# Mutations in an antibody Fv designed against the DUF4287 domain-containing protein of Larkinella terrae

Target sequence: MSFQAYIDNIEKKTGKKPDDFKQLATAKGLLKPGVKAGAIVAWLKEDFDLGHGHAMAIYKVFKDDGLL

Starting heavy (HC) and light (LC) chains, each numbered sequentially: VH: EVQLVQSGAEVKKPGESLKISCKGSGYTFDDPTISWVRQMPGKGLEWMGFIIEMMDFPNYAPSFQGQVTISADKSISTAYLQWSSLKASDTAMYYCARRGSGYRYDPFDSWGQGTLVTVSS VL: DIQMTQSPSSLSASVGDRVTITCRASQSNRHDLAWYQQKPGKAPKLLIYAGSNLQSGVPSRFSGSGSGTDFTLTISSLQPEDFATYYCQQEDGLHVTFGQGTKVEIK

All structures and effects on binding were computed rather than measured.

(1) As a result of mutating HC isoleucine 52 to arginine and LC aspartate 92 to tyrosine, much predicted affinity was lost relative to the template (the best design so far, here the starting one). HC Ile52 had rested against target Met56, and LC Asp92 had grazed target Gly38 and Ala39. The mutant could not be placed reliably on the target, so its contacts were unknown. A charge beside the nonpolar methionine or a bulky ring at LC 92 could have been responsible.

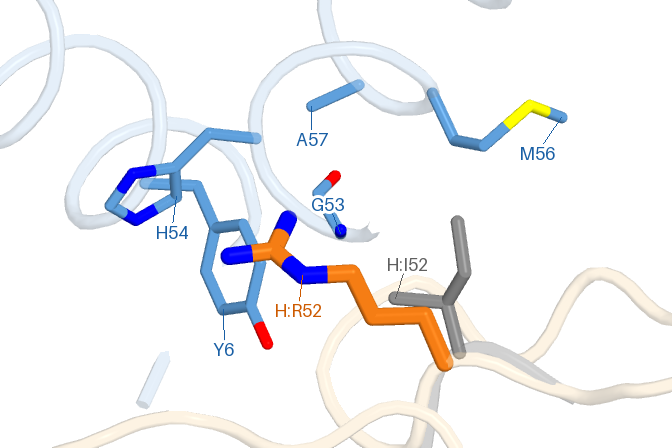
HC isoleucine 52 (old, gray) to arginine (new, orange), with the mutant laid onto the earlier pose near target Tyr6, Met56 and Ala57 (blue). Only one of the repeated predictions is pictured each time, with dashes for its possible hydrogen bonds; the discussion ignores those that don't recur across predictions.

(2) For HC threonine 33 to glutamate, predicted binding improved over the template. The threonine had only packed against target His52, whereas the glutamate hydrogen-bonded to it. A longer side chain ending in a carboxylate probably made a better partner for the polar histidine ring. This mutant became the template.

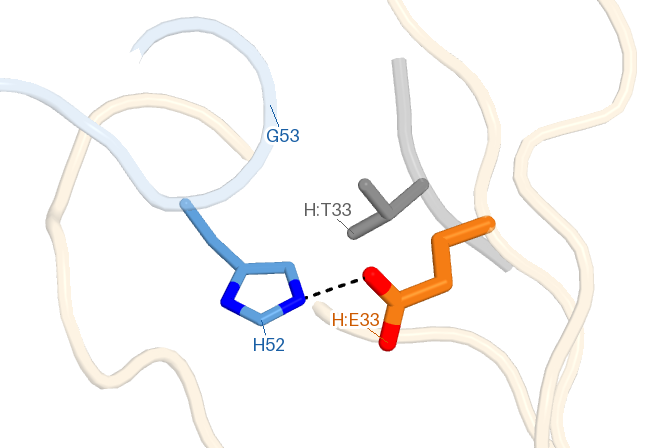
HC threonine 33 to glutamate, with target His52 and Gly53.

(3) When HC asparagine 59 to arginine with HC arginine 104 to tyrosine was compared with the template, the predicted advantage went to the template. HC Asn59 had lightly touched target Met56 and Tyr59, but the arginine lay against target Lys63, bringing like charges together. HC Arg104 had packed against target Lys45 and Glu46 and bonded to Lys45 through its backbone, while the tyrosine only skimmed target Asp49, Leu50 and Gly51. LC Gly93 also lost its backbone bond to Lys45. Repulsion and a looser hold on Lys45 were both plausible causes.

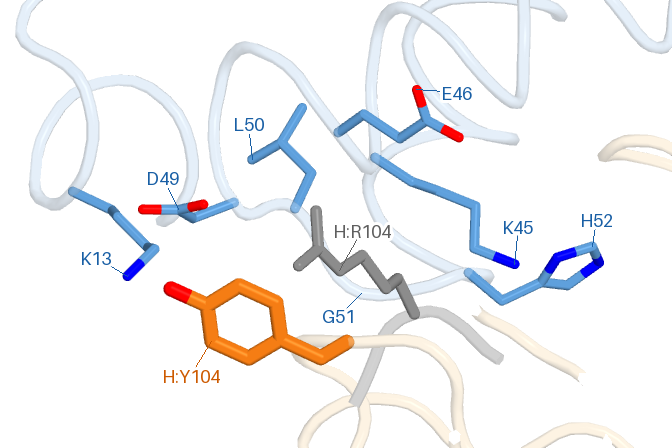
HC arginine 104 to tyrosine, with target Lys45, Glu46, Asp49, Leu50 and Gly51.

(4) The mutant combining HC methionine 55 to phenylalanine and HC arginine 104 to lysine was predicted to be affinity-enhancing. HC Phe55 kept the methionine's contacts with target Phe3, Tyr6, Ala57 and Lys60 and added Met56, as might suit a ring on a largely nonpolar patch. HC Lys104 kept the backbone bond to target Lys45, added a bond to that residue's backbone and formed a salt bridge with target Asp49. HC Tyr103 also gained a backbone-to-backbone hydrogen bond with target His52. Neither mutation was tested alone, and both entered the template.

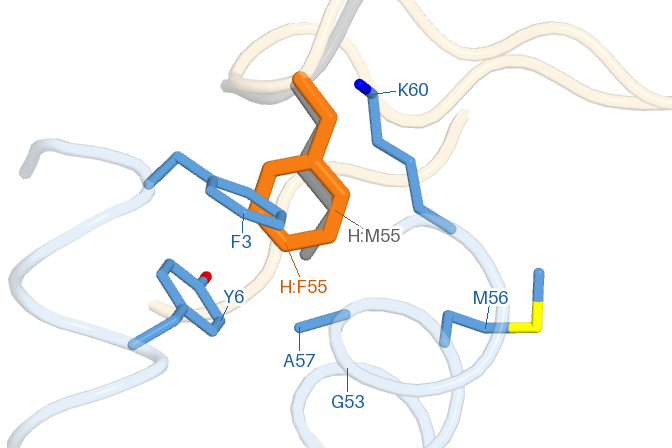
HC methionine 55 to phenylalanine, with target Phe3, Tyr6, Met56, Ala57 and Lys60.

(5) With HC methionine 54 to alanine and HC lysine 104 to arginine, binding was expected to stay about level with the template. HC 54 traded contact with target Met1 for Tyr6. The arginine kept the salt bridge to target Asp49, although the bond to the Lys45 backbone disappeared, as did the bond from HC Tyr103 to target His52. Either positive residue seemed to serve at HC 104, and the template was kept.

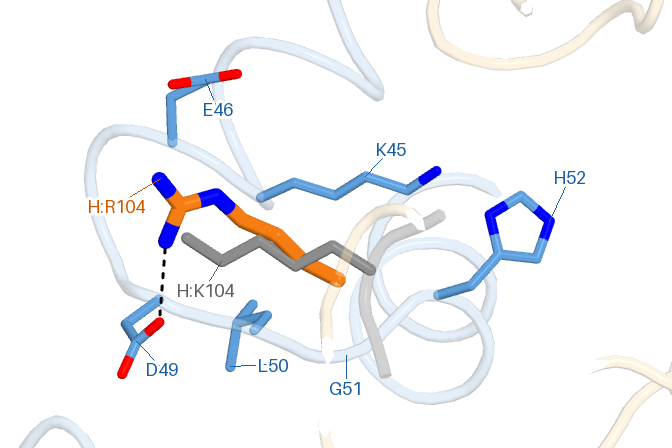
HC lysine 104 to arginine, with target Lys45, Glu46 and Asp49.

(6) According to the prediction, LC glutamate 91 to threonine with LC glycine 93 to serine bound worse than the template. The short, neutral threonine had no lasting contact in place of the glutamate's salt bridge to target Lys45. The serine settled against target Val41 and Ala42, which the glycine had only brushed. HC Asp106 gained a salt bridge to Lys45, but HC Lys104 and Tyr105 stopped packing against it, and HC Tyr103 lost its bond to target His52. The rearrangement around Lys45 may have outweighed the new contacts.

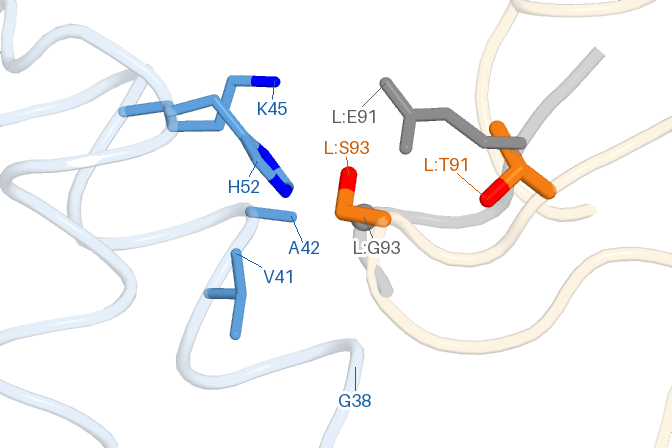
LC glutamate 91 to threonine and glycine 93 to serine, with target Val41, Ala42 and Lys45.

(7) Mutating HC aspartate 31 to glutamate and HC phenylalanine 50 to tyrosine cost predicted affinity. The longer glutamate made fuller contact with target Tyr6, and the tyrosine lay against target Met56 as the phenylalanine had. The bond between HC Tyr103 and target His52 was lost, but mutant 5 had tolerated that, so the contacts offered no clear explanation.

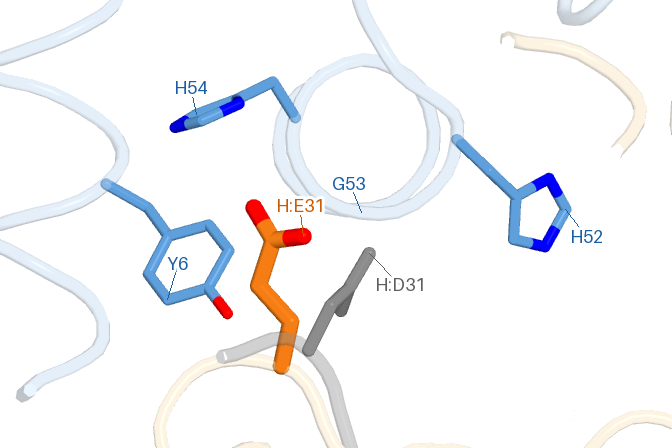
HC aspartate 31 to glutamate, with target Tyr6, His52 and Gly53.

(8) For LC aspartate 92 to phenylalanine, predicted binding deteriorated sharply. The aspartate had sat at the edge of target Gly38, Ala39 and Ala42. The phenylalanine found no steady partner, and HC Met54 picked up target Tyr6. These small shifts did not explain so large a drop, though this single mutation showed that LC 92 was sensitive. Its charge or small size may have supported the loop's fit beside this helix.

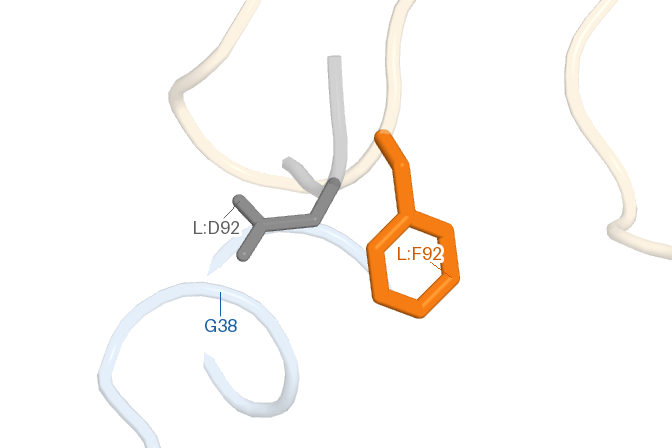
LC aspartate 92 to phenylalanine, with target Gly38.

(9) HC aspartate 30 to threonine with HC serine 101 to leucine roughly tied with the template in predicted binding. HC 30 went from a faint contact with target Tyr6 to a backbone hydrogen bond with it, while neither residue at HC 101 engaged the target steadily. The extra bond brought no evident benefit, and neither mutation was kept.

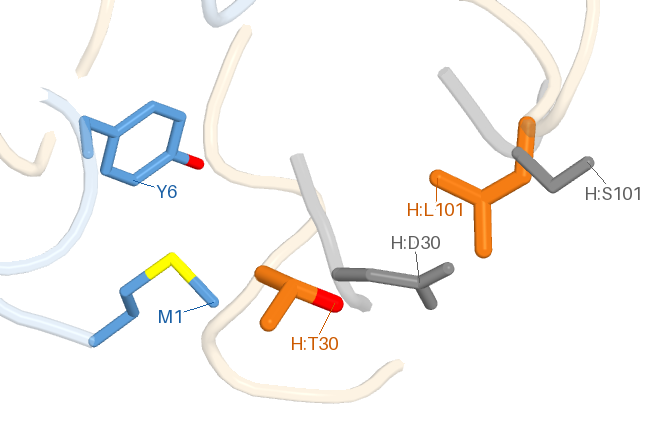
HC aspartate 30 to threonine and serine 101 to leucine, with target Met1 and Tyr6.

(10) HC arginine 99 to isoleucine was predicted to be affinity-lowering. The arginine had packed against target His52, which the shorter isoleucine hardly reached. HC Asp106 gained contact with His52 and a salt bridge to target Lys45, and HC Asp30 met target Met1. However, HC Lys104 lost its backbone bond to Lys45, and both it and HC Tyr105 stopped packing there. The arginine may have helped hold the third HC binding loop in shape.

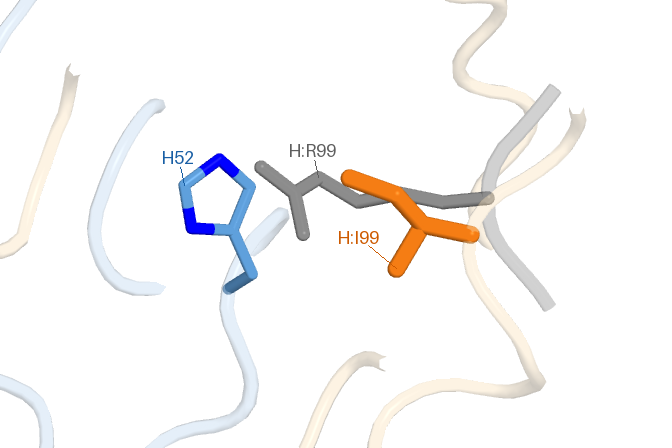
HC arginine 99 to isoleucine, with target His52.

(11) With HC methionine 54 to alanine and LC aspartate 32 to glutamate, binding was expected to remain close to that of the template. HC 54 again exchanged target Met1 for Tyr6, neither acid at LC 32 made a lasting contact, and LC Leu94 lost touch with target Ala37. The template stood, and a large side chain at HC 54 again appeared dispensable.

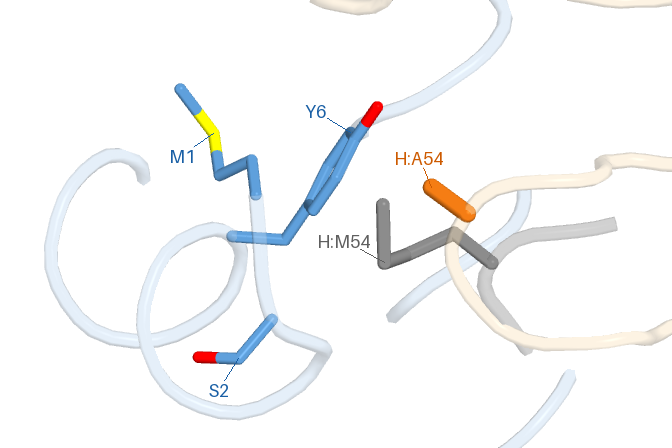
HC methionine 54 to alanine, with target Met1, Ser2 and Tyr6.

(12) The prediction had HC glycine 102 to arginine with HC tyrosine 103 to glycine binding better than the template. The arginine only grazed target Gly51 and His52, and HC Gly103 kept the tyrosine's backbone bond to His52. HC Ser101 gained backbone-to-backbone bonds with target His52 and Gly53, while HC Arg99 stopped packing against His52 and HC Tyr105 against target Glu46. Shifting the flexible glycine by one position may have let the loop pair more closely with the target backbone. Both mutations entered the template.

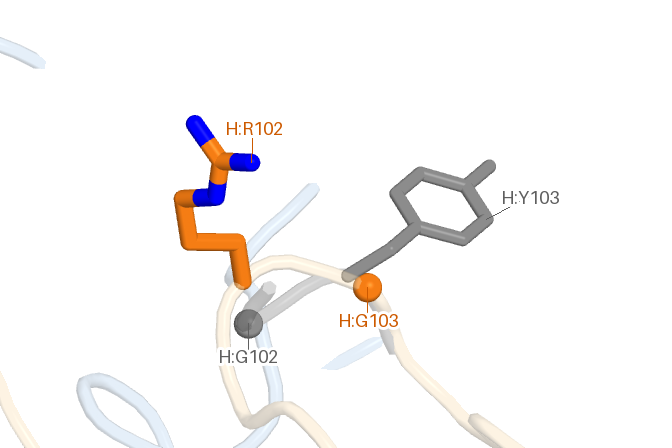
HC glycine 102 to arginine and tyrosine 103 to glycine, with no target residue near enough to be drawn.

(13) As a result of HC aspartate 30 to threonine alone, predicted affinity was neither appreciably gained nor lost. Neither residue held a steady contact, and the bond to target Tyr6 seen in mutant 9 did not recur. The position appeared peripheral, and the aspartate stayed.

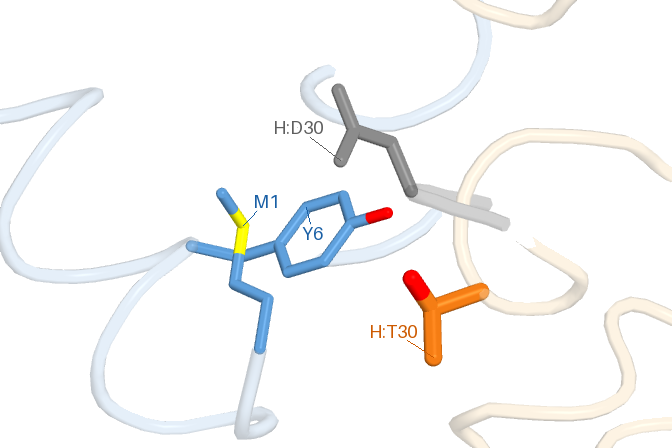
HC aspartate 30 to threonine, with target Met1 and Tyr6.

(14) For HC tyrosine 105 to serine with LC aspartate 92 to histidine, predicted binding fell far below the template. The tyrosine had lain against target Lys45 and hydrogen-bonded to target Glu46, and the small serine did neither. LC 92 moved from the fringe of target Gly38, Ala39 and Ala42 to that of Glu46. LC Arg30 gained contact with Glu46, but HC Lys104 lost its salt bridge there. Losing the tyrosine plausibly hurt, though replacing LC Asp92 had been costly by itself in mutant 8.

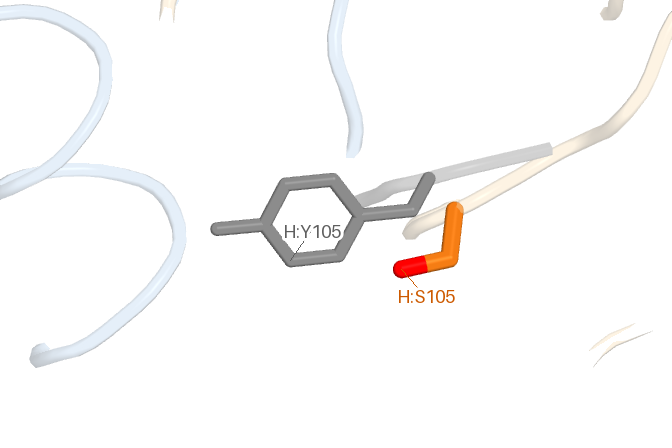
HC tyrosine 105 to serine, with the old binder laid onto the new pose and no target residue near enough to be drawn.

(15) LC valine 96 to leucine and the template came out about even in predicted binding. Neither side chain engaged the target steadily, which probably explained the tolerance. HC Glu33 gained packing against target His52 and LC Arg30 against target Glu46, while LC Gly93 lost its bond to target Lys45. The valine was retained.

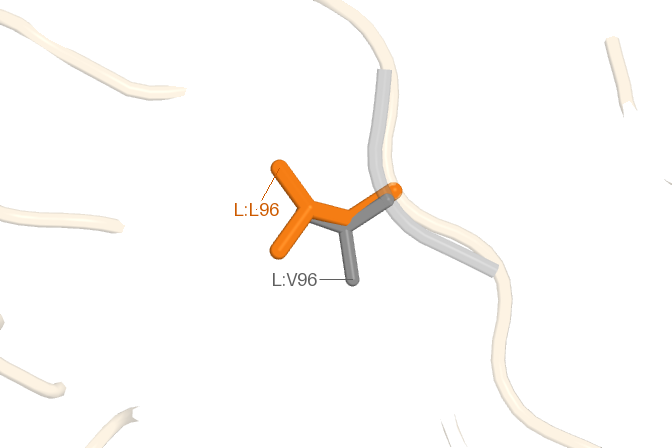
LC valine 96 to leucine, with no target residue near enough to be drawn.

(16) LC glutamate 91 to threonine with LC aspartate 92 to phenylalanine was predicted to be strongly affinity-lowering. LC 91 gave up what was by then a marginal contact with target Lys45. The phenylalanine now rested against target Ala42, and HC Arg99 regained target His52, but HC Ser101 lost its bond to His52 and LC Leu94 its contact with target Val41. The result echoed mutant 8, suggesting that added nonpolar contact could not make up for the aspartate.

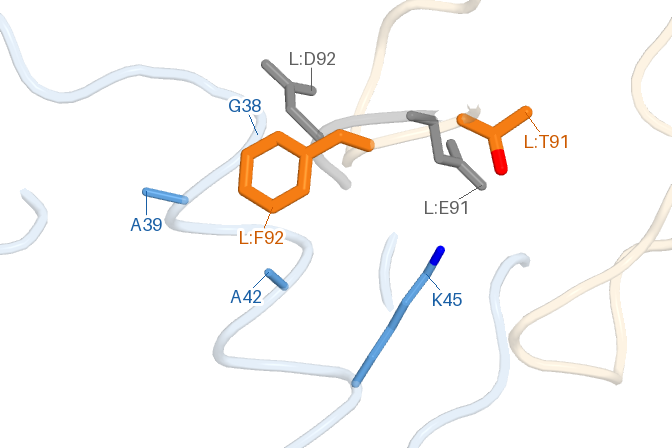
LC glutamate 91 to threonine and aspartate 92 to phenylalanine, with target Gly38, Ala39, Ala42 and Lys45.

Mutant 12 was the best design overall, with a confidently modelled interface and far better predicted binding than the start. It carried HC Glu33, Phe55, Arg102, Gly103 and Lys104.

Final sequences: VH: EVQLVQSGAEVKKPGESLKISCKGSGYTFDDPEISWVRQMPGKGLEWMGFIIEMFDFPNYAPSFQGQVTISADKSISTAYLQWSSLKASDTAMYYCARRGSRGKYDPFDSWGQGTLVTVSS VL: DIQMTQSPSSLSASVGDRVTITCRASQSNRHDLAWYQQKPGKAPKLLIYAGSNLQSGVPSRFSGSGSGTDFTLTISSLQPEDFATYYCQQEDGLHVTFGQGTKVEIK

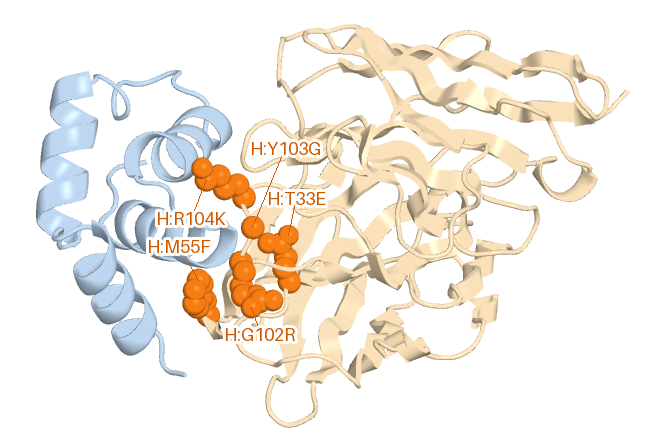
The final complex, with the target pale blue, the binder pale orange and the side chains that differ from the start as orange spheres.

The predictions favored nonpolar cover for target Met56 and its neighbors. HC Phe50, Ile52, Phe55 and Phe57 and LC Leu94 all met that methionine, with HC Phe55 extending to target Phe3 and Tyr6. At target His52 they favored a carboxylate from HC 33 and backbone pairing from HC 101 and 103, with glycine at 103. Around target Lys45, Glu46 and Asp49 they favored a positive residue at HC 104 and tyrosine at HC 105, with LC Gly93 bonding to Lys45 through its backbone.

The predictions also favored keeping HC Arg99 and LC Asp92 despite their limited direct contact, and every mutant with a ring at LC 92 fared far worse. On the less certain evidence of paired mutations, they argued against arginine at HC 52 or 59, tyrosine at HC 50, glutamate at HC 31 and removal of the acid at LC 91. HC 30 and 54 and LC 32 and 96 tolerated the substitutions tried but offered no predicted gain.